# Editing a nanobody against a fungal HMG box protein

The target was an HMG box domain-containing protein from Diversispora epigaea, possibly a single domain of it: MSTKKKVETIIVKFSPKIGIQVPVPTLDYIRQNNLDSMSNRSDTFFYNAAYMLFFNTLQKSVRTNSKIQDNNLALASVIAWRKASNEYRLEFARLAREVGIDN

The starting binder was a nanobody (VHH): EVQLVESGGGLVQPGGSLRLSCTASGMISDVLASGWYRQAPGNQRELAATINMFGMKIYADSVKGRFTISRDKNTVYLQMNSLKPEDTAVYYCHLFVEVSDDIYESYWGQGTQVTVSS

Backbone model:
Amino acid sequence: MSTKKKVETIIVKFSPKIGIQVPVPTLDYIRQNNLDSMSNRSDTFFYNAAYMLFFNTLQKSVRTNSKIQDNNLALASVIAWRKASNEYRLEFARLAREVGIDN
Amino acid sequence: EVQLVESGGGLVQPGGSLRLSCTASGMISDVLASGWYRQAPGNQRELAATINMFGMKIYADSVKGRFTISRDKNTVYLQMNSLKPEDTAVYYCHLFVEVSDDIYESYWGQGTQVTVSS
């Protein structure tokens, strides 16, 4: 009956030997790093704010690791997002609402 | 069985534009990403542009600002502007699909030639 909220972390794999840890970020980290930016926004009709926040978080982590080429982000992020737990995805949905990009 | 039909290639002068299209037919369940790869003679096939199922786009540095990828239902498009001789290549449509849990497949078009020459 003691429950301690844990920050869930997933590993986004780019190859069998290369993975990037992606914890759920804090609001302060999101704002300090402009992870709510719409610069990567698609011209599609659908807008998934939770995924976009996740993508921007992953992209930030990749930019600090010179072993990973950006051209793999689109696919690796989709695979990882689809395999993530519902709780992990819900955390990003909550964060997107809190920063005002989900409305 | 998935079939990809590409069109829009051809011969164009430098500075010109072309629009490639690729329409997928057949039973396709989970397309995770669609895109265009290109291969010039003597080179390996390289990514030009990709768009994933959530609409996020990635471009090769060599085409950023000149090429625009888009998708409408089962068709993926590549608008190529300000074409240069170094864009000369065979362009291949590519679909990345999850065919069953954690099993992925790539589907490739036949390729369409783009030639940029005076």

The site was mostly helical. One stretch of the target offered the hydrophobic Ala74, Leu75, Val78, Ile79 and Trp81, with polar Asp70 and Asn71 at one end and positively charged Arg82 and Lys83 at the other. Tyr51 and Phe55 lay alongside, as did the loop residues Asn40, Ser42 and Asn48. The nanobody met this surface with all three CDR loops and a little framework.

Residues are numbered sequentially along each chain, not by an antibody scheme. Every structure here was computed, and every effect on binding is a prediction from the modelled interface rather than a measurement. Each design was one edit to the running best, which at first was the starting nanobody.

## Design 1: Asp102→Ser

Asp102→Ser was predicted to leave binding about as it was. In CDR3, Asp102 had formed a salt bridge with the target's Lys83, which the neutral serine only grazed. The binder's Gly55 also lost a hydrogen bond to target Ser42, and its Lys57 a salt bridge with target Asp43. These polar links apparently added little, perhaps because water competes for them. The edit was not kept.

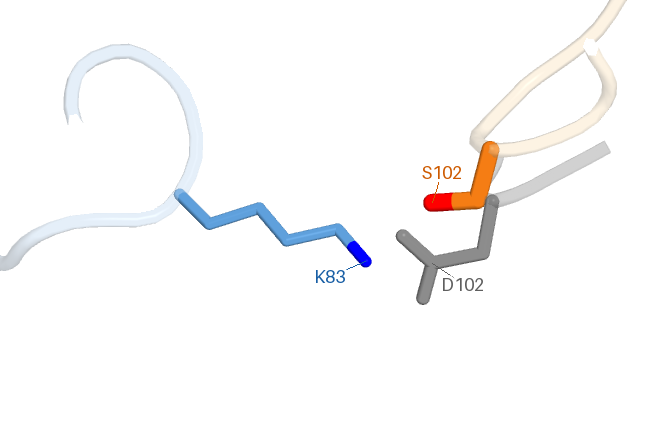
Asp102→Ser beside Lys83, with the old side chain in gray, the new one in orange and the target's residues in blue. Dashes in these pictures mark polar contacts in a single prediction; the description keeps to bonds found in a majority of the models.

## Design 2: Ala33→Gln

Under Ala33→Gln, the modelled interface became stronger. The CDR1 alanine had hardly reached the target's Leu75, whereas glutamine rested against it, so the longer side chain probably filled unused space. Elsewhere, binder Ile58 gained contact with target Asp70, while binder Asn52 stopped packing against Ala74 and Lys57 lost its salt bridge. This design became the running best.

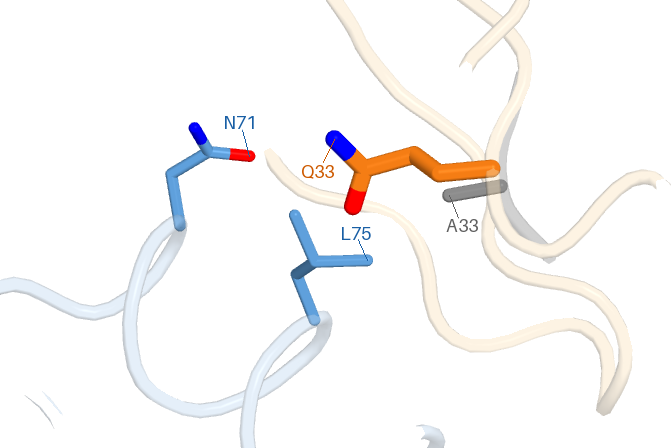
Ala33→Gln near the target's Asn71 and Leu75.

## Design 3: Phe54→Asn

Grafting Phe54→Asn onto the running best loosened its predicted grip. The CDR2 phenylalanine had nestled among the target's Tyr51, Val78 and Trp81, and asparagine held on to Tyr51 alone. A small polar amide seems a poor substitute for a ring in such hydrophobic surroundings, and the return of the binder's Lys57 salt bridge did not compensate. Phe54 stayed.

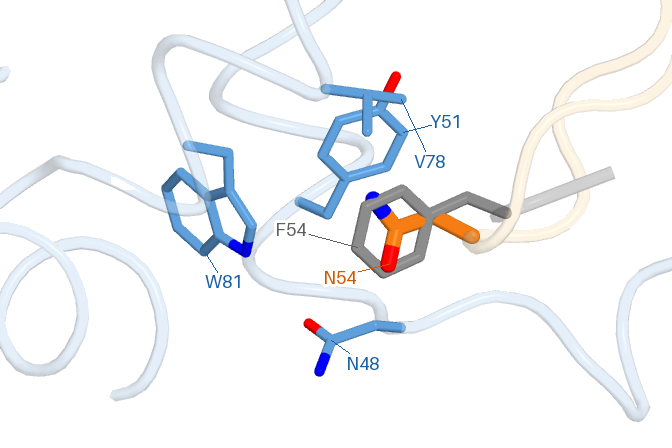
Phe54→Asn among the target's Asn48, Tyr51, Val78 and Trp81.

## Design 4: Gln33→Val

The Gln33→Val variant was a worse predicted binder than the running best. Valine still lay against the target's Leu75 and added Ala74, so the contacts alone do not explain the drop. Since glutamine had also beaten alanine, its reach or its polar tip may matter more here than hydrophobicity. Gln33 was retained.

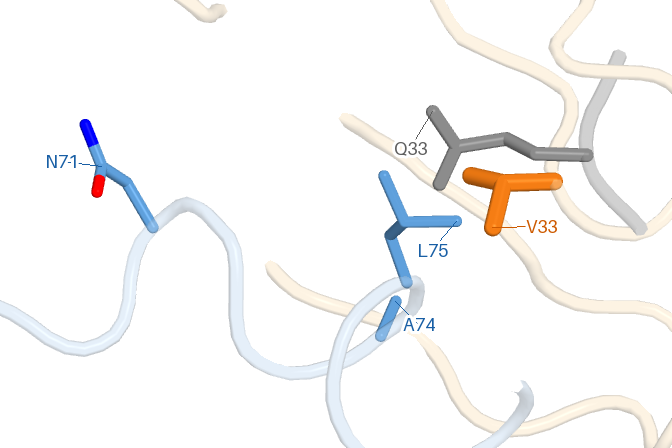
Gln33→Val beside the target's Asn71, Ala74 and Leu75.

## Design 5: Leu32→Val

Leu32→Val was computed to lower affinity. In CDR1, leucine had spanned the target's Val78 and Arg82, but valine, one carbon shorter, reached only Val78. Arginine has a hydrocarbon stem that makes a useful packing surface, and losing touch with it plausibly accounted for the cost. The edit was dropped.

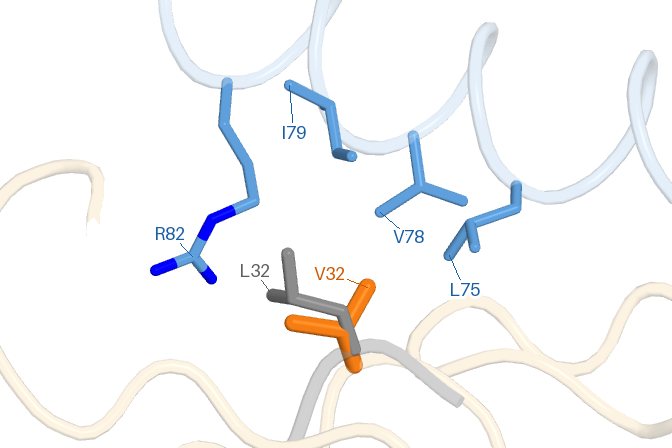
Leu32→Val facing the target's Leu75, Val78, Ile79 and Arg82.

## Design 6: Lys57→His

Lys57→His did little to predicted binding. The CDR2 lysine had only brushed the target's Asp43. Histidine settled along the loop from Asn40 to Ser42 and hydrogen-bonded to the backbones of Asn40 and Arg41, while binder Gly55 gained a backbone bond with Ser42. The new bonds may simply have replaced bonds to water, for little net gain. The running best was unchanged.

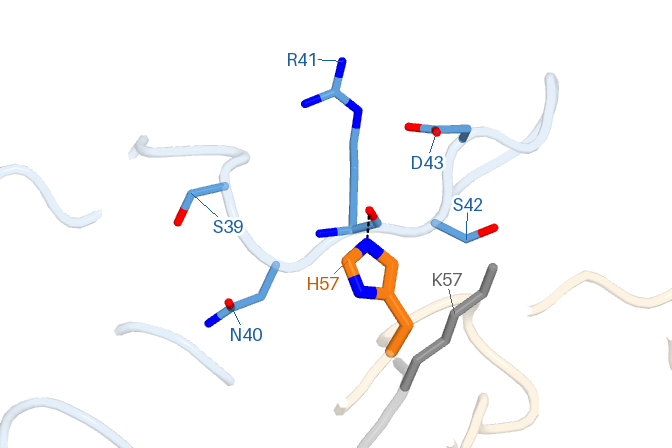
Lys57→His along the target's loop from Ser39 to Asp43.

## Design 7: Gly55→Asn

With Gly55→Asn, the modelled interface became neither stronger nor weaker. This CDR2 glycine had sat at the fringe of the target's Asp43 and Thr44, and asparagine made only glancing contact with Phe46. There seemed to be room for a side chain, but little for this one to engage. Gly55 remained.

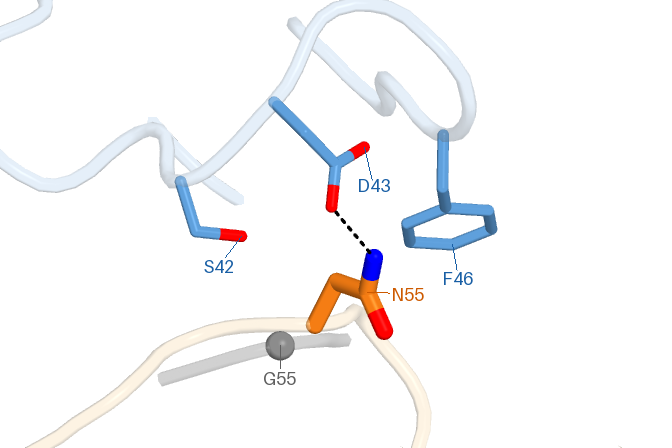
Gly55→Asn near the target's Ser42, Asp43 and Phe46.

## Design 8: Phe54→Trp

Putting Phe54→Trp into the running best greatly loosened its predicted grip. Tryptophan kept the contacts with target Tyr51, Val78 and Trp81, added Asn48 and Arg82, and made a backbone hydrogen bond with Asn48. Around it, the binder's Asn52 and Lys57 gained packing, but Met53 lost target Val78 and Ile58 lost target Asp70.

The contacts do not readily explain so large a fall, though the bigger ring may have disturbed how CDR2 was seated. The edit was discarded.

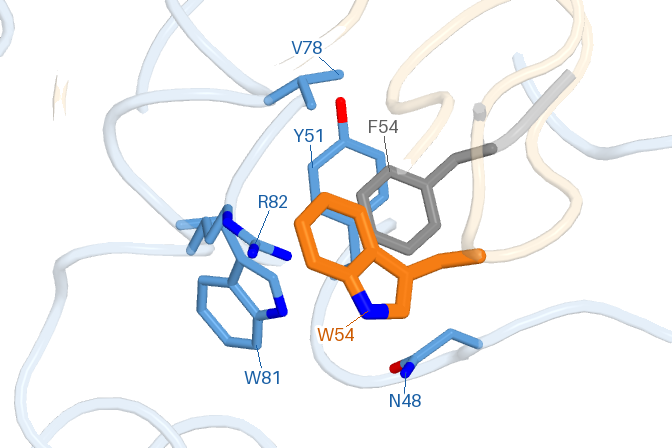
Phe54→Trp among the target's Asn48, Tyr51, Val78, Trp81 and Arg82.

## Design 9: Phe96→Ile

The Phe96→Ile variant was predicted to bind about as well as the running best. Both side chains leaned on the target's Leu75 from CDR3, suggesting that this contact did not need an aromatic ring. Binder Leu32 and Asn52 picked up packing with target Leu75 and Ala74 respectively, while Ile58 let go of Asp70. Phe96 stayed.

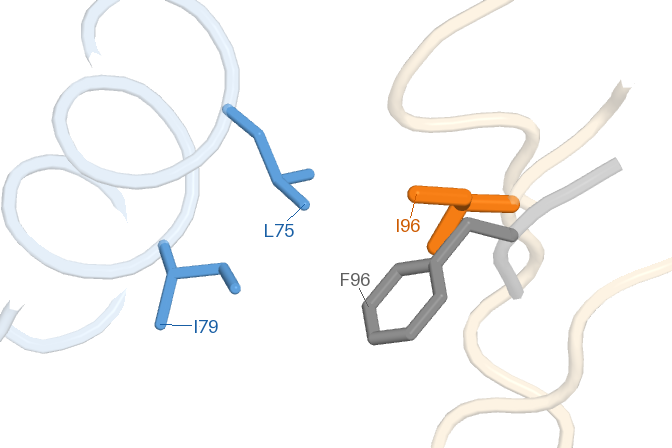
Phe96→Ile beside the target's Leu75 and Ile79.

## Design 10: Ile58→Ala

Ile58→Ala came out as affinity-enhancing in the prediction. The CDR2 isoleucine had pressed against the target's Asp70, Asn71 and Ala74, whereas alanine made no lasting contact. Meanwhile, the backbone of binder Phe54 hydrogen-bonded to target Ser42, and the binder's framework Arg71 met target Phe46.

A bulky hydrophobic group may have been an awkward neighbour for polar Asp70 and Asn71, and trimming it may have let the nanobody settle. This design became the running best, with Gln33 and Ala58.

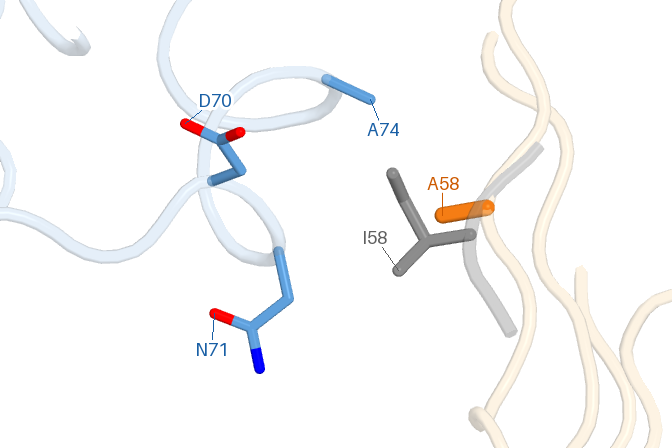
Ile58→Ala opposite the target's Asp70, Asn71 and Ala74.

## Design 11: Phe54→Ile

Phe54→Ile sharply weakened predicted binding. Phenylalanine had lain against the target's Asn48, Tyr51, Val78 and Trp81, with its backbone bonded to Ser42. The isoleucine variant could not be placed on the target reliably, so there were no new contacts to interpret. A branched side chain may be unable to stand in for the flat ring. The edit was not kept.

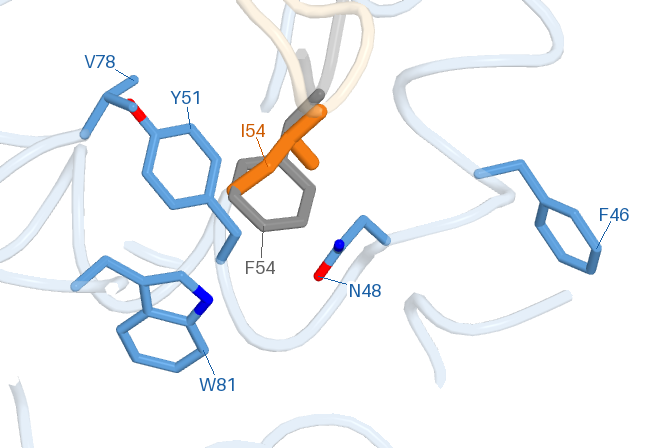
Phe54→Ile with the target's Phe46, Asn48, Tyr51, Val78 and Trp81.

## Design 12: Asn52→Tyr

Under Asn52→Tyr, the computed interface became weaker. The CDR2 asparagine had hydrogen-bonded to the target's Tyr51 and the backbone of Ala74, while fitting against Ala74 and Val78. Tyrosine touched Ala74 and Leu75 but made neither bond, and the nanobody shifted.

Binder Gln33 lost target Leu75, and Phe54 traded Ser42 and Asn48 for Tyr47 and Arg82. Although binder Leu32 gained Ile79, the ring was probably too large for a spot suited to a compact amide. Asn52 was retained.

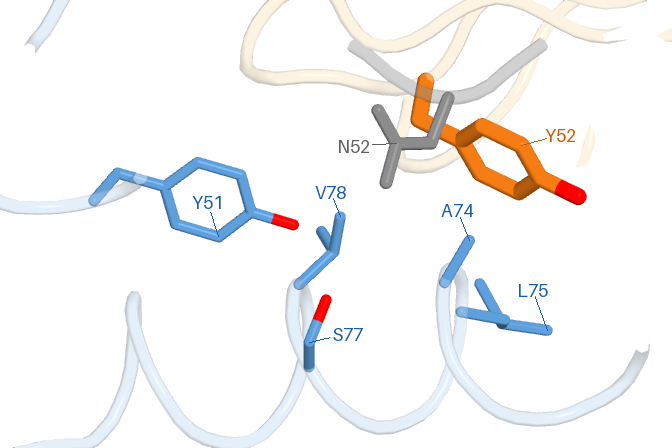
Asn52→Tyr near the target's Tyr51, Ala74, Leu75 and Val78.

## Design 13: Asp30→Glu

Adding Asp30→Glu to the running best left its predicted grip essentially unchanged. In CDR1, aspartate had both rested against the target's Arg82 and formed a salt bridge with it. The longer glutamate kept the packing without the bridge, which suggests that the exact pairing of charges was not critical. Asp30 stayed.

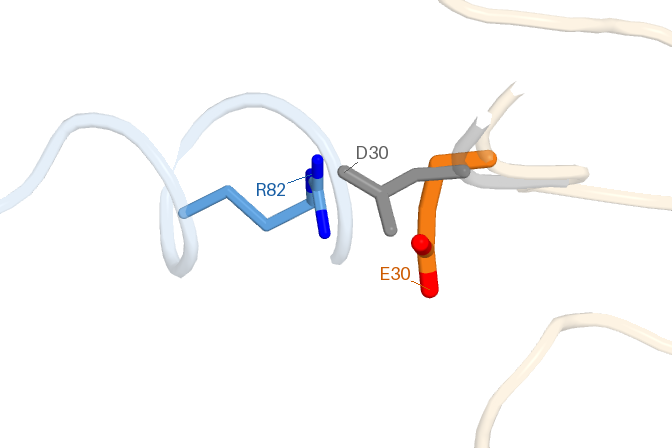
Asp30→Glu beside the target's Arg82.

## Design 14: Phe54→Leu

The Phe54→Leu variant was a far worse predicted binder than the running best. Leucine still touched the target's Tyr51, Val78 and Trp81, but lost Asn48 and the backbone bond to Ser42. Binder Leu32 slid from target Val78 to Ile79, and binder Arg71 left Phe46. New contacts from binder Met53 to Arg82 and Asp101 to Lys83 did not make up for this.

With asparagine, tryptophan and isoleucine also faring worse, the pocket appeared to favor phenylalanine's particular size and shape. The edit was dropped.

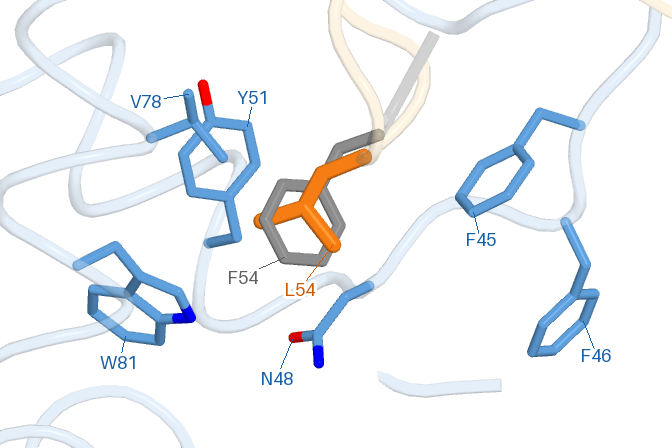
Phe54→Leu among the target's Phe46, Asn48, Tyr51, Val78 and Trp81.

## Design 15: Met56→Ile

Met56→Ile was predicted to raise affinity. The CDR2 methionine had contacted the target's Asn40, Tyr51, Met52 and Phe55, and isoleucine kept them all while adding Ala74. Its stiffer, branched shape may have fitted this largely hydrophobic patch more snugly.

Binder Gln33 also gained a hydrogen bond to the backbone of target Asn71, and binder Thr50 came to rest against that residue. The bond to target Ser42 passed from Phe54 to Gly55. This design became the running best.

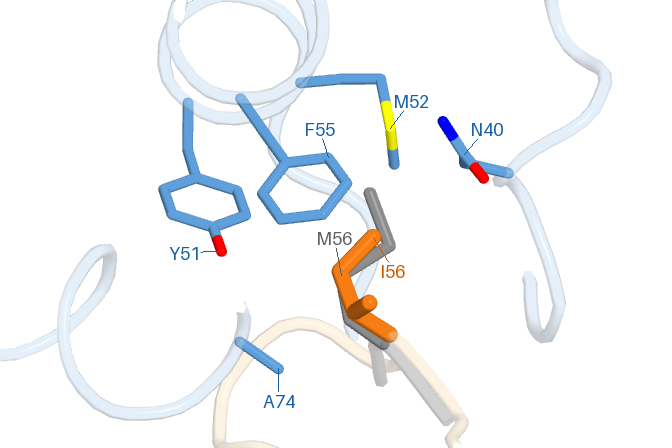
Met56→Ile among the target's Asn40, Tyr51, Met52, Phe55 and Ala74.

## Design 16: Phe96→Met

Phe96→Met left predicted binding much as it was. Methionine covered the target's Leu75 as phenylalanine had, while binder Leu32 gained target Ile79 and Gln33 bonded to the backbone of Leu75. Together with the isoleucine result, this suggested a position tolerant of different hydrophobic shapes. The edit was not carried forward.

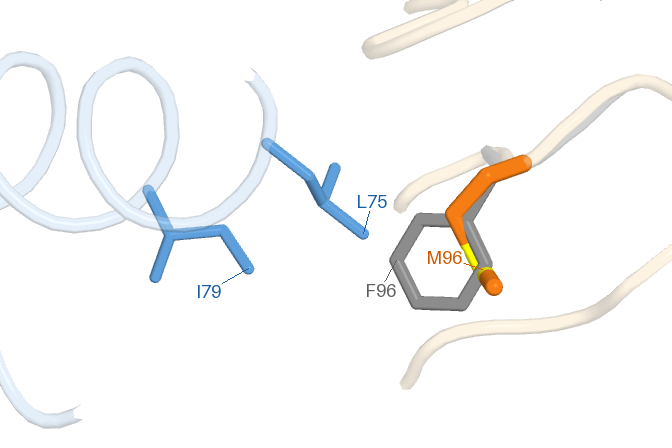
Phe96→Met beside the target's Leu75 and Ile79.

## The final nanobody

Design 15 was the best overall, combining Ala33→Gln, Ile58→Ala and Met56→Ile. Its interface was modelled with confidence, and its predicted binding was far better than that of the start. In this complex, even the small Ala58 made contact with the target's Asp70 and Asn71.

Its sequence was: EVQLVESGGGLVQPGGSLRLSCTASGMISDVLQSGWYRQAPGNQRELAATINMFGIKAYADSVKGRFTISRDKNTVYLQMNSLKPEDTAVYYCHLFVEVSDDIYESYWGQGTQVTVSS

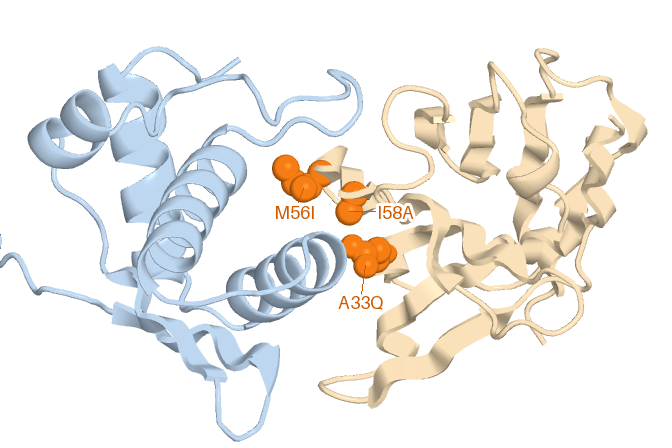
The whole final complex, with the target in pale blue, the binder in pale orange and the side chains that differ from the start as orange spheres.

## What this target wants

The predictions favor a closely fitted CDR2. That means phenylalanine at binder position 54, against the target's Asn48, Tyr51, Val78 and Trp81, and a compact asparagine at 52 to bond with Tyr51 and the Ala74 backbone. They also favor a branched, hydrophobic isoleucine at 56, by the target's Met52 and Phe55, and a small alanine at 58, opposite Asp70 and Asn71.

In CDR1, they favor reach: leucine at 32 to span the target's Val78 and Arg82, and glutamine at 33 to lie on Leu75 and bond to the nearby backbone. Binder position 96 accepted each hydrophobic side chain tried, and the edits at 30, 55, 57 and 102 made little predicted difference, even when a salt bridge was lost.

The predictions argue against replacing Phe54, putting a large ring at 52, shortening 32 or 33, or keeping a bulky isoleucine at 58. Extra contacts alone did not reliably improve modelled binding, which seemed to depend more on how well each side chain fitted its place.